The target is a bacterial DUF4351 domain-containing protein.

Target sequence: MPSLAEKLIKQGEKMGEEKGKIEGKQELLIKSLRRKFNITPKEEKTIRSVTDEVKLDAAAEAVLDAKSKDEVLKLLGQ

Starting antibody Fv, with its heavy chain (HC) and light chain (LC) each numbered sequentially: VH: EVQLVQSGAEVKKPGASVKVSCKASGYTSDGKVDHWVRQAPGQGLEWIGGIIPLVGYPYYRRKFQGRVTMTADTSTSTVYMELSSLRSEDTAVYYCARAVRGRGSKGFPFYYWGQGTLVTVSS VL: DVQVTQSPSSLSASVGDRVTITCRSSQSIRRLSLFTYLSWYLHKPGKAPQLLIYDTSNRASGVPDRFSGSGSGTDFTLTISSLQPEDFATYYCLQSTLLLQTFGQGTKVEIK

The predicted pose of the binder on its target:
């Protein structure tokens, strides 16, 4: 059984291969927001409902500079 | 103000692995991504992959998938690139670079570069 | 995947010449990201690459004003208005998204 750390590393490599491109981008964004700001299960569910790759890419980029999670989450609006 | 210092030159046999380190010192902005770029003799710059140190999330150029592993150790401000199953064409100078936003940049230009690490793969 | 082609692959020039280097990319990014960035780097043997231009046209700190960048869409240009002895080097464009980085093949500027 791979350790949790091994699964996290593999998840980055596999986001575009096993989970599909959209799911990989959602997962990257969730991990980034969780690490930087901590997010609620409701917010995670919202992110998993976003399928617009442009919005997901914009949010993933913004999280690197963001001062609050709301700055990032607003990019996913609509 | 930011300096990237890489580990020293390596000589390897075909089939071996090499792990190159890149330690950052000085002020580091939050919005950063670390990259690895190489140049083989007579060739241009080639992007290998990058890692988001905050998350430890690596992403690789397809050509290197399966042979490269990038990791980050935030406690020591160090990122690593390990390249396995070395071949003679992997002989190159390997650079780390730090992409950051600055002075109103919209992207993450490769503003800081390490000094380079020569990896020689020979029989 | 994105392909980035520089032109010319090499050129010979004299000090004082105006040099123009072009960079053309394939247009695959619009479906994946609105955020595509173009930057230019100078590279001399034995030294690390140096950022010259970011976001198409902005000079990095300390870069002389003889360097300028322009372009849009898929076509981009680096111009050196009056070549100096220290400008003999190889120049690279880089097309970037957050996840994907693609260098052009480089343009070697040699002394005539």
């Amino acid at each position: 059984m791979p350790s949790l750390a091994e699964k996290l590393i593999k998840q980055g490599e596999k986001m575009g291969e096993e989970k599909g491109k959209i799911e990989g981008k959602q997962e990257l964004l969730i991990k980034s927001l969780r690490r930087k700001f901590n997010i609620t299960p409701k917010e995670e569910k919202t992110i998993r409902s976003v399928t617009d790759e442009v919005k997901l890419d914009a949010a993933a980029e913004a999280v690197l500079d963001a001062k609050s999670k709301d700055e990032v989450l607003k990019l996913l609006g609509q | 103000e930011v300096q990237l210092v890489q580990s020293g030159a390596e000589v390897k046999k075909p089939g071996a692995s090499v792990k190159v380190s890149c330690k950052a010192s000085g002020y580091t902005s939050d919005g950063k991504v670390d990259h690895w770029v190489r140049q083989a003799p007579g060739q241009g710059l080639e992007w290998i992959g990058g890692i988001i140190p905050l998350v430890g999330y690596p992403y690789y150029r397809r050509k290197f998938q399966g042979r490269v592993t990038m990791t980050a150790d935030t406690s020591t401000s160090t990122v690593y690139m390990e390249l396995s199953s070395l071949r003679s064409e992997d002989t190159a100078v390997y650079y780390c670079a730090r992409a950051v936003r600055g002075r109103g940049s919209k992207g993450f230009p490769f503003y800081y570069w390490g000094q380079g690490t020569l990896v020689t793969v020979s029989s | 995947d994105v392909q980035v082609t520089q032109s010319p692959s090499s050129l010979s020039a004299s000090v004082g010449d105006r040099v123009t280097i072009t960079c053309r990319s394939s247009q695959s990014i619009r479906r994946l990201s609105l955020f595509t960035y173009l930057s230019w780097y100078l590279h001399k043997p034995g030294k690390a690459p140096q950022l010259l231009i970011y976001d198409t046209s902005n000079r990095a700190s300390g870069v002389p004003d003889r360097f300028s960048g322009s372009g849009s869409g898929t076509d981009f240009t680096l111009t050196i208005s009056s070549l100096q002895p220290e400008d003999f080097a190889t120049y690279y464009c880089l097309q970037s998204t957050l996840l994907l980085q693609t260098f052009g093949q480089g343009t070697k500027v040699e002394i005539k």

All structures and binding effects are computed rather than measured, with variants compared by a model's score for the interface.

## Variant 1: HC V33H + R101K

HC V33H + R101K is predicted to destabilize the complex relative to the starting design, which remains the running best. The substitutions lie in CDR-H1 and CDR-H3, but neither design can be placed reliably on the target, so contacts offer no explanation.

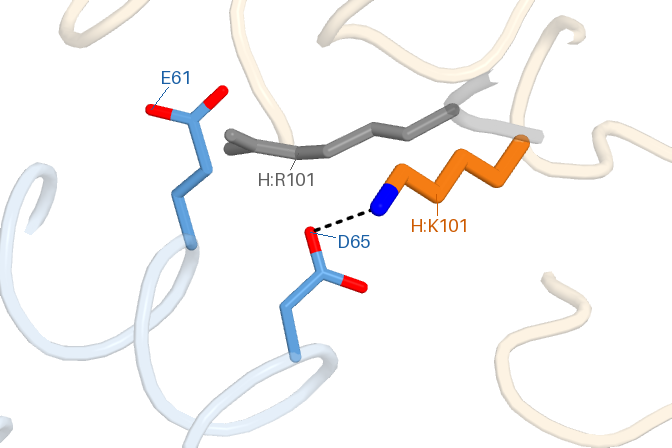
HC R101K with target Glu61 and Asp65, showing the old side chain in gray, the new one in orange and target residues in blue. Dashes in these pictures mark polar contacts in a single prediction; the text follows the consensus of the predictions, so the two can differ.

## Variant 2: LC F35N

LC F35N, in CDR-L1, is superior by the score and becomes the running best. The binding geometry, uncertain before, is now defined, with Asn35 grazing target Asp57, Ala58 and Glu61. A small polar amide plausibly suits this acidic patch better than an aromatic ring.

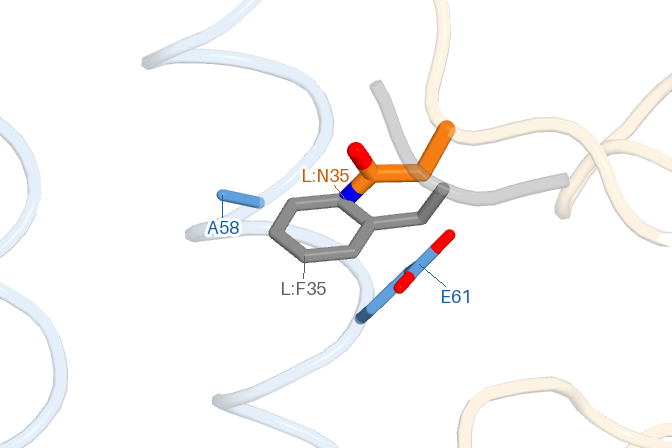
LC F35N beside target Ala58 and Glu61.

## Variant 3: LC Y37G + L98F

LC Y37G + L98F is predicted to destabilize the complex greatly and is dropped. In the running best, CDR-L1 Tyr37 lies against target Glu61 and hydrogen-bonds to it, while CDR-L3 Leu98 covers target Ala60 and Glu61. The variant has no dependable placement. Glycine cannot replace the tyrosine's contacts, and phenylalanine may crowd the helix, so either could be responsible.

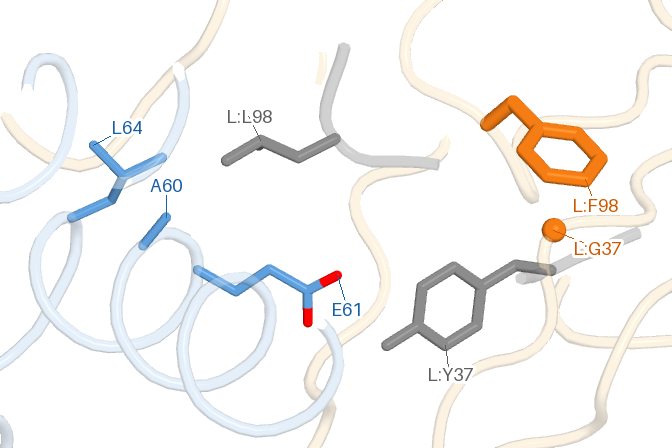
LC Y37G + L98F laid onto the earlier design's pose, with target Ala60, Glu61 and Leu64.

## Variant 4: LC L32D + S33N

The CDR-L1 pair LC L32D + S33N is inferior by the score and is not kept. Position 32 has no consistent target contact with either side chain, and Asn33 loses the faint contact that Ser33 makes with target Asp57. Added negative charge near an acidic surface may be unfavorable, though the contacts explain little.

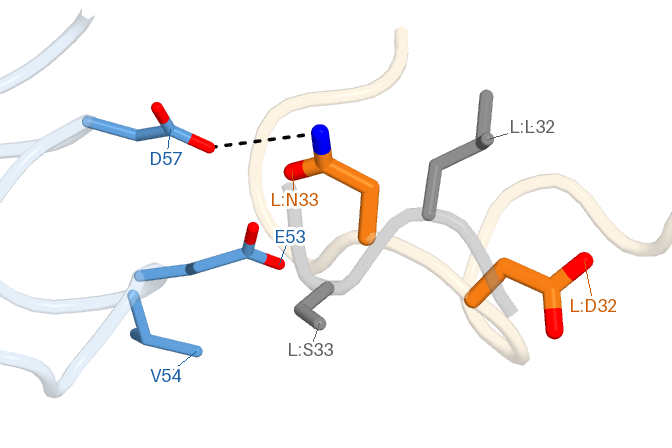
LC L32D + S33N with target Glu53, Val54 and Asp57.

## Variant 5: HC I52F

HC I52F leaves predicted stability about the same, so Ile52 stays in CDR-H2. Isoleucine rests on target Leu28, and phenylalanine also reaches Leu64. HC Tyr57 gains a hydrogen bond to the target's Gly24 backbone, and LC Leu99 meets target Lys25. However, HC Leu54 and Val55 lose their packing against target Lys36 and Ser32, respectively, which may cancel the gains.

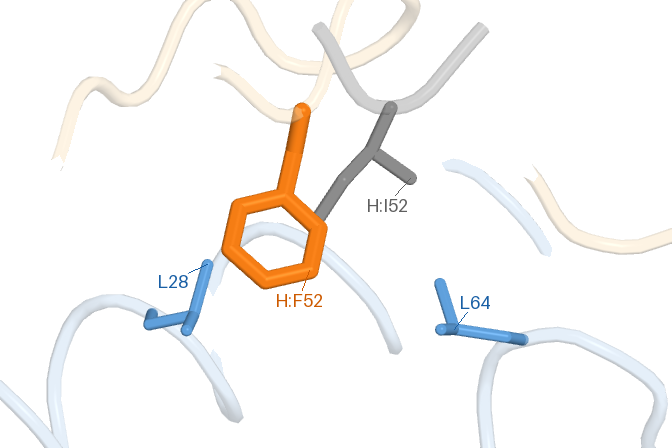
HC I52F beside target Leu28 and Leu64.

## Variant 6: HC L54M + LC Q101Y

By the score, HC L54M + LC Q101Y is far inferior, and the running best stands. Beforehand, CDR-H2 Leu54 leans on target Lys36, while CDR-L3 Gln101 makes no lasting target contact. The variant's geometry is too uncertain to trace the loss to either substitution.

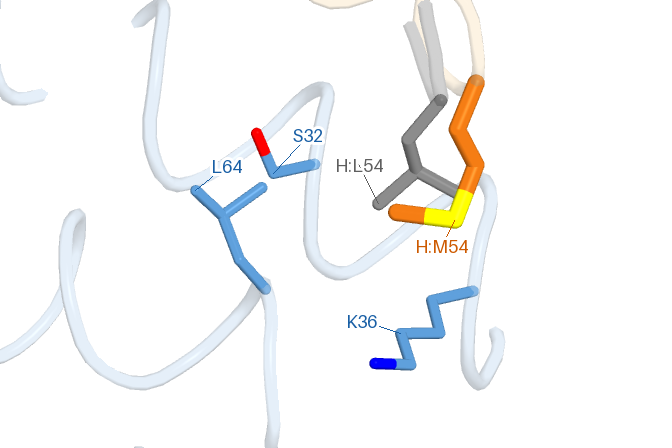
HC L54M with target Ser32, Lys36 and Leu64.

## Variant 7: HC L54V

HC L54V alone is predicted to destabilize the complex, so leucine is retained. With valine, the model no longer settles on a binding geometry. The shorter, beta-branched side chain may fail to reach target Lys36 as leucine does.

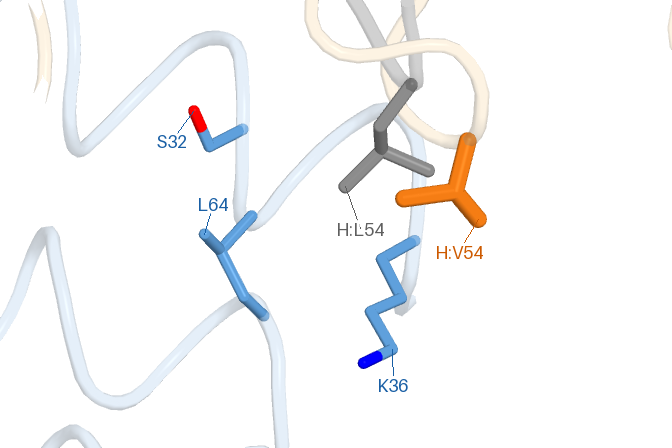
HC L54V with target Ser32, Lys36 and Leu64.

## Variant 8: HC P53L

HC P53L is predicted to stabilize the complex and is carried forward. Neither side chain consistently touches the target, but other contacts appear: HC Leu54 meets target Leu64, HC Tyr57 hydrogen-bonds to the target's Gly24 backbone, and LC Asn35 hydrogen-bonds to target Glu61. Removing proline's backbone constraint may let CDR-H2 sit more favorably.

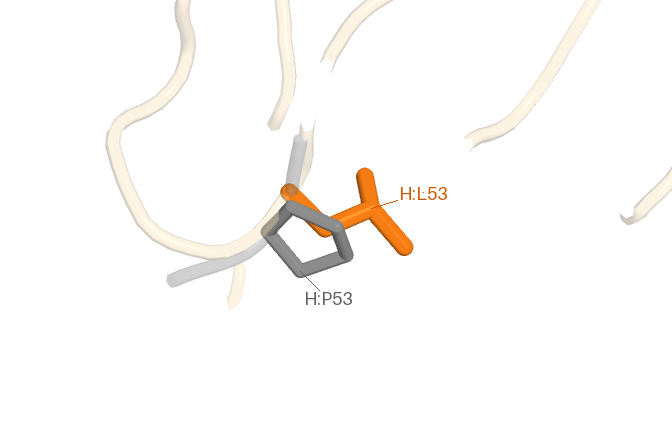
HC P53L, with no target residue close enough to be drawn.

## Variant 9: HC G31R

In CDR-H1, HC G31R is inferior by the score and is set aside. Where glycine has no regular contact, arginine lies against target Leu64 and forms a salt bridge with Asp65. It also approaches target Lys36, and repulsion between these positive charges may outweigh the new contacts.

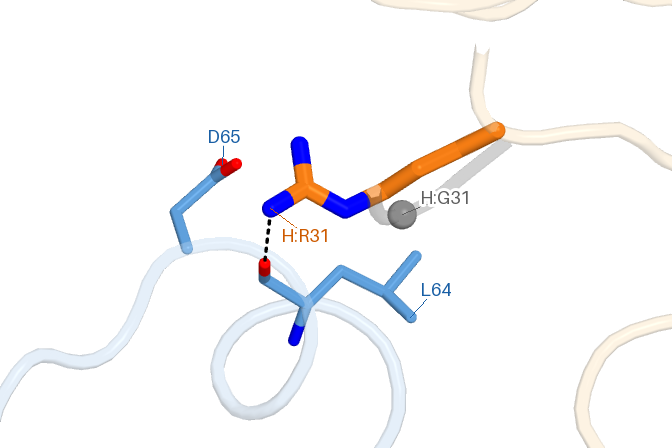
HC G31R beside target Leu64 and Asp65.

## Variant 10: LC L98H + L99N

LC L98H + L99N is predicted to destabilize the complex severely, and both CDR-L3 leucines stay. In the running best, Leu98 covers target Ala60 and Glu61, and Leu99 covers target Lys25 and Leu28. The variant cannot be positioned reliably, perhaps because polar side chains are poor replacements for this nonpolar packing.

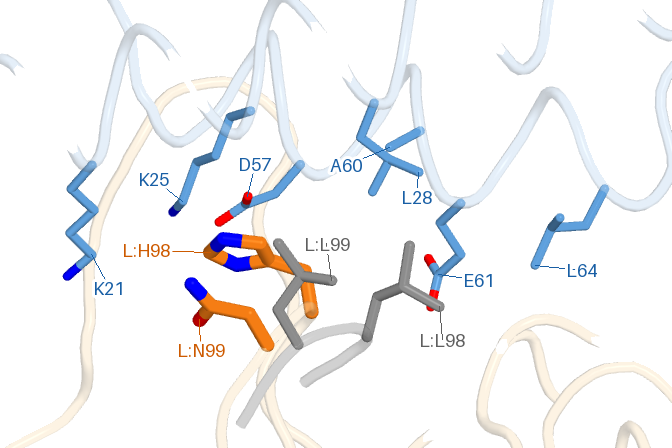
LC L98H + L99N laid onto the earlier design's pose, with target residues including Lys25, Leu28, Ala60 and Glu61.

## Variant 11: LC S33G + L99F

LC S33G + L99F is superior by the score, and both substitutions join the running best. Position 33 only brushes target Val54 before and after. Phe99 keeps the contacts with target Lys25 and Leu28 and adds Asp57 and Ala60, although HC Tyr57 loses its hydrogen bond to target Gly24. The larger ring may fill the space between helices better, but its effect is not isolated.

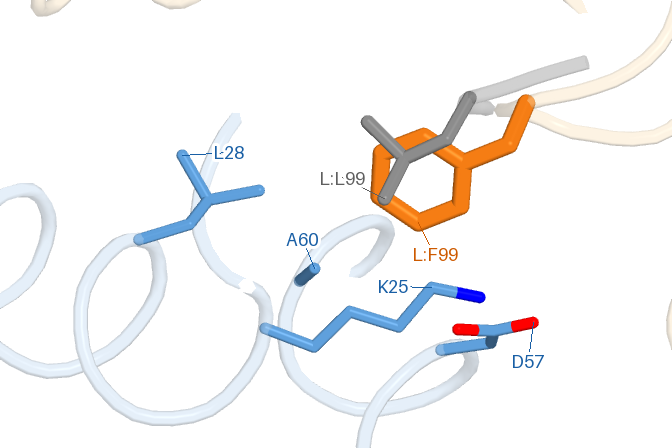
LC L99F with target Lys25, Leu28, Asp57 and Ala60.

## Variant 12: HC L54I + Y57R

HC L54I + Y57R is far inferior by the score and is discarded. Leu54 contacts target Ser32, Arg35, Lys36 and Leu64, and its backbone hydrogen-bonds to Arg35. Isoleucine keeps only the packing against Arg35 and Lys36. Arg57 touches target Leu28 as tyrosine does, but brings positive charge near target Lys31.

Elsewhere, HC Val55 gains contact with target Ser32, while HC Arg101 and LC Phe99 lose packing against target Glu61 and Asp57, respectively. Poorer fit and repulsion may both contribute.

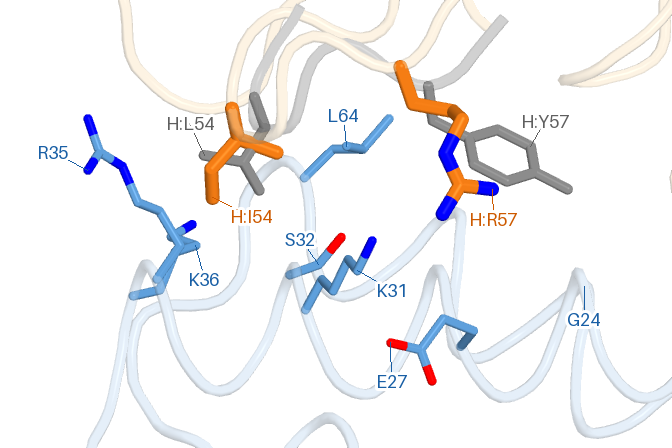
HC L54I + Y57R with target residues including Lys31, Ser32, Arg35, Lys36 and Leu64.

## Variant 13: HC D30E + LC Y37K

HC D30E + LC Y37K is predicted to destabilize the complex and is not adopted. CDR-H1 position 30 makes no persistent contact in either form. LC Lys37 loses the tyrosine's packing and hydrogen bond with target Glu61, and HC Arg101 loses its packing and salt bridge there too. A complementary charge apparently cannot replace a well-placed ring and hydroxyl.

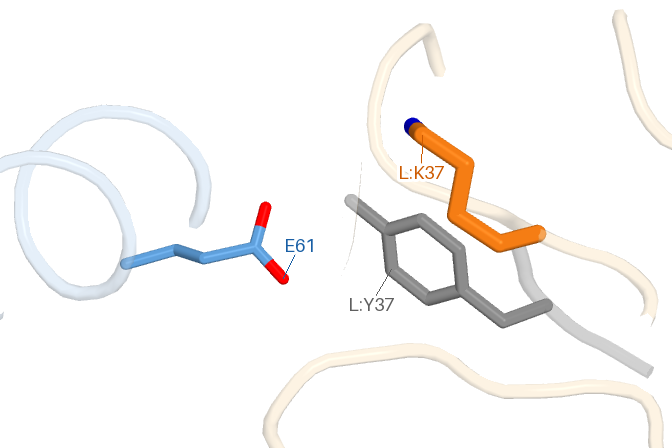
LC Y37K with target Glu61.

## Variant 14: HC G31F + V33I

Together, HC G31F + V33I are predicted to stabilize the complex, giving a new running best. Both original residues only skim target Leu64. Phe31 now rests against target Glu61, Leu64 and Asp65, while HC Ile33 and Ile52 close on Leu64 as HC Phe108 leaves it. The pair probably buries this leucine better without the charge that Arg31 brings.

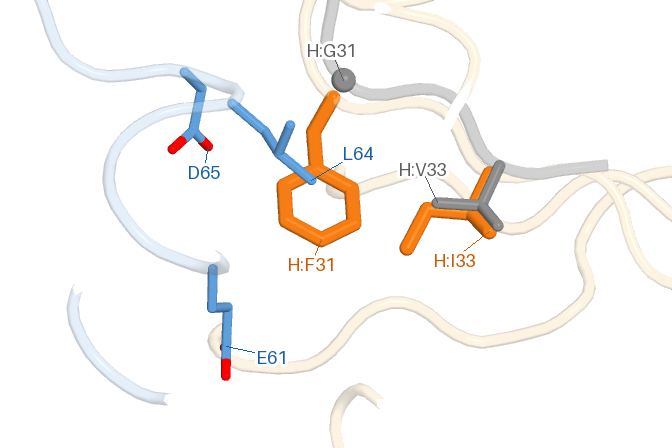
HC G31F + V33I with target Glu61, Leu64 and Asp65.

## Variant 15: HC R101H + LC N35Y

HC R101H + LC N35Y is far inferior by the score, leaving the running best unchanged. Arg101 forms salt bridges with target Glu61 and Asp65, whereas histidine only touches and hydrogen-bonds to Asp65. Tyr35 trades the asparagine's hydrogen bond to target Glu61 for a glancing contact.

The binder shifts, and HC Phe31 loses its packing. HC Lys32 gains a salt bridge to target Asp65 and a hydrogen bond to the Leu64 backbone, and HC Phe108 returns to that leucine, but these gains seem insufficient.

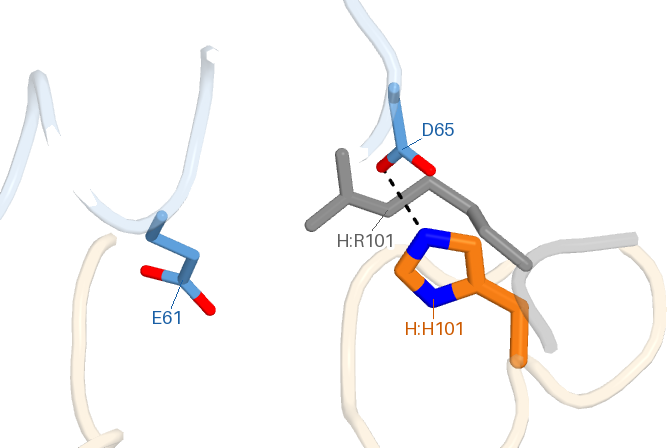
HC R101H with target Glu61 and Asp65.

## The overall best and what the target wants

Variant 14 is the overall best, far superior to the start by the score and with a confidently predicted interface. It carries HC G31F + V33I + P53L and LC S33G + F35N + L99F.

Final sequence: VH: EVQLVQSGAEVKKPGASVKVSCKASGYTSDFKIDHWVRQAPGQGLEWIGGIILLVGYPYYRRKFQGRVTMTADTSTSTVYMELSSLRSEDTAVYYCARAVRGRGSKGFPFYYWGQGTLVTVSS VL: DVQVTQSPSSLSASVGDRVTITCRSSQSIRRLGLNTYLSWYLHKPGKAPQLLIYDTSNRASGVPDRFSGSGSGTDFTLTISSLQPEDFATYYCLQSTLFLQTFGQGTKVEIK

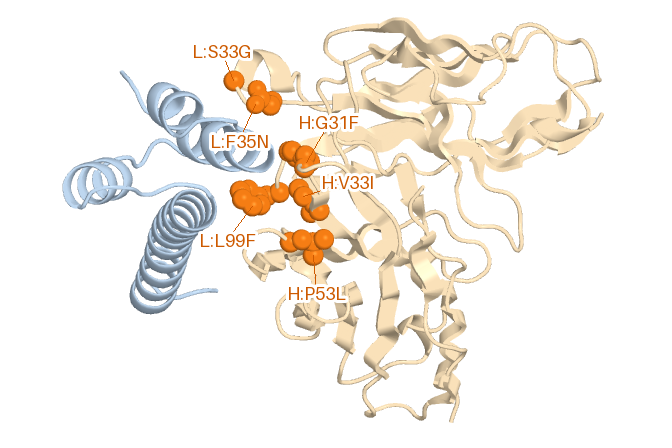
The final complex, with the target pale blue, the binder pale orange and side chains that differ from the start as orange spheres.

The predictions favor hydrophobic cover for the target's helices: HC Phe31, Ile33, Ile52 and Leu54 around target Leu64, HC Ile52 and Tyr57 with LC Phe99 on target Leu28, and LC Leu98 over target Ala60. Leucine is preferred at HC 54, where it also reaches target Arg35 and Lys36, and over proline at HC 53.

At the acidic patch, they favor HC Arg101 bridging target Glu61 and Asp65, with LC Asn35 and Tyr37 hydrogen-bonding to Glu61. They argue against positive charge near target Lys31 or Lys36, aromatic rings at LC 35, beta-branching at HC 54, polar residues at LC 98 and 99, and replacing HC Arg101 or LC Tyr37, although several of these cautions rest on paired substitutions.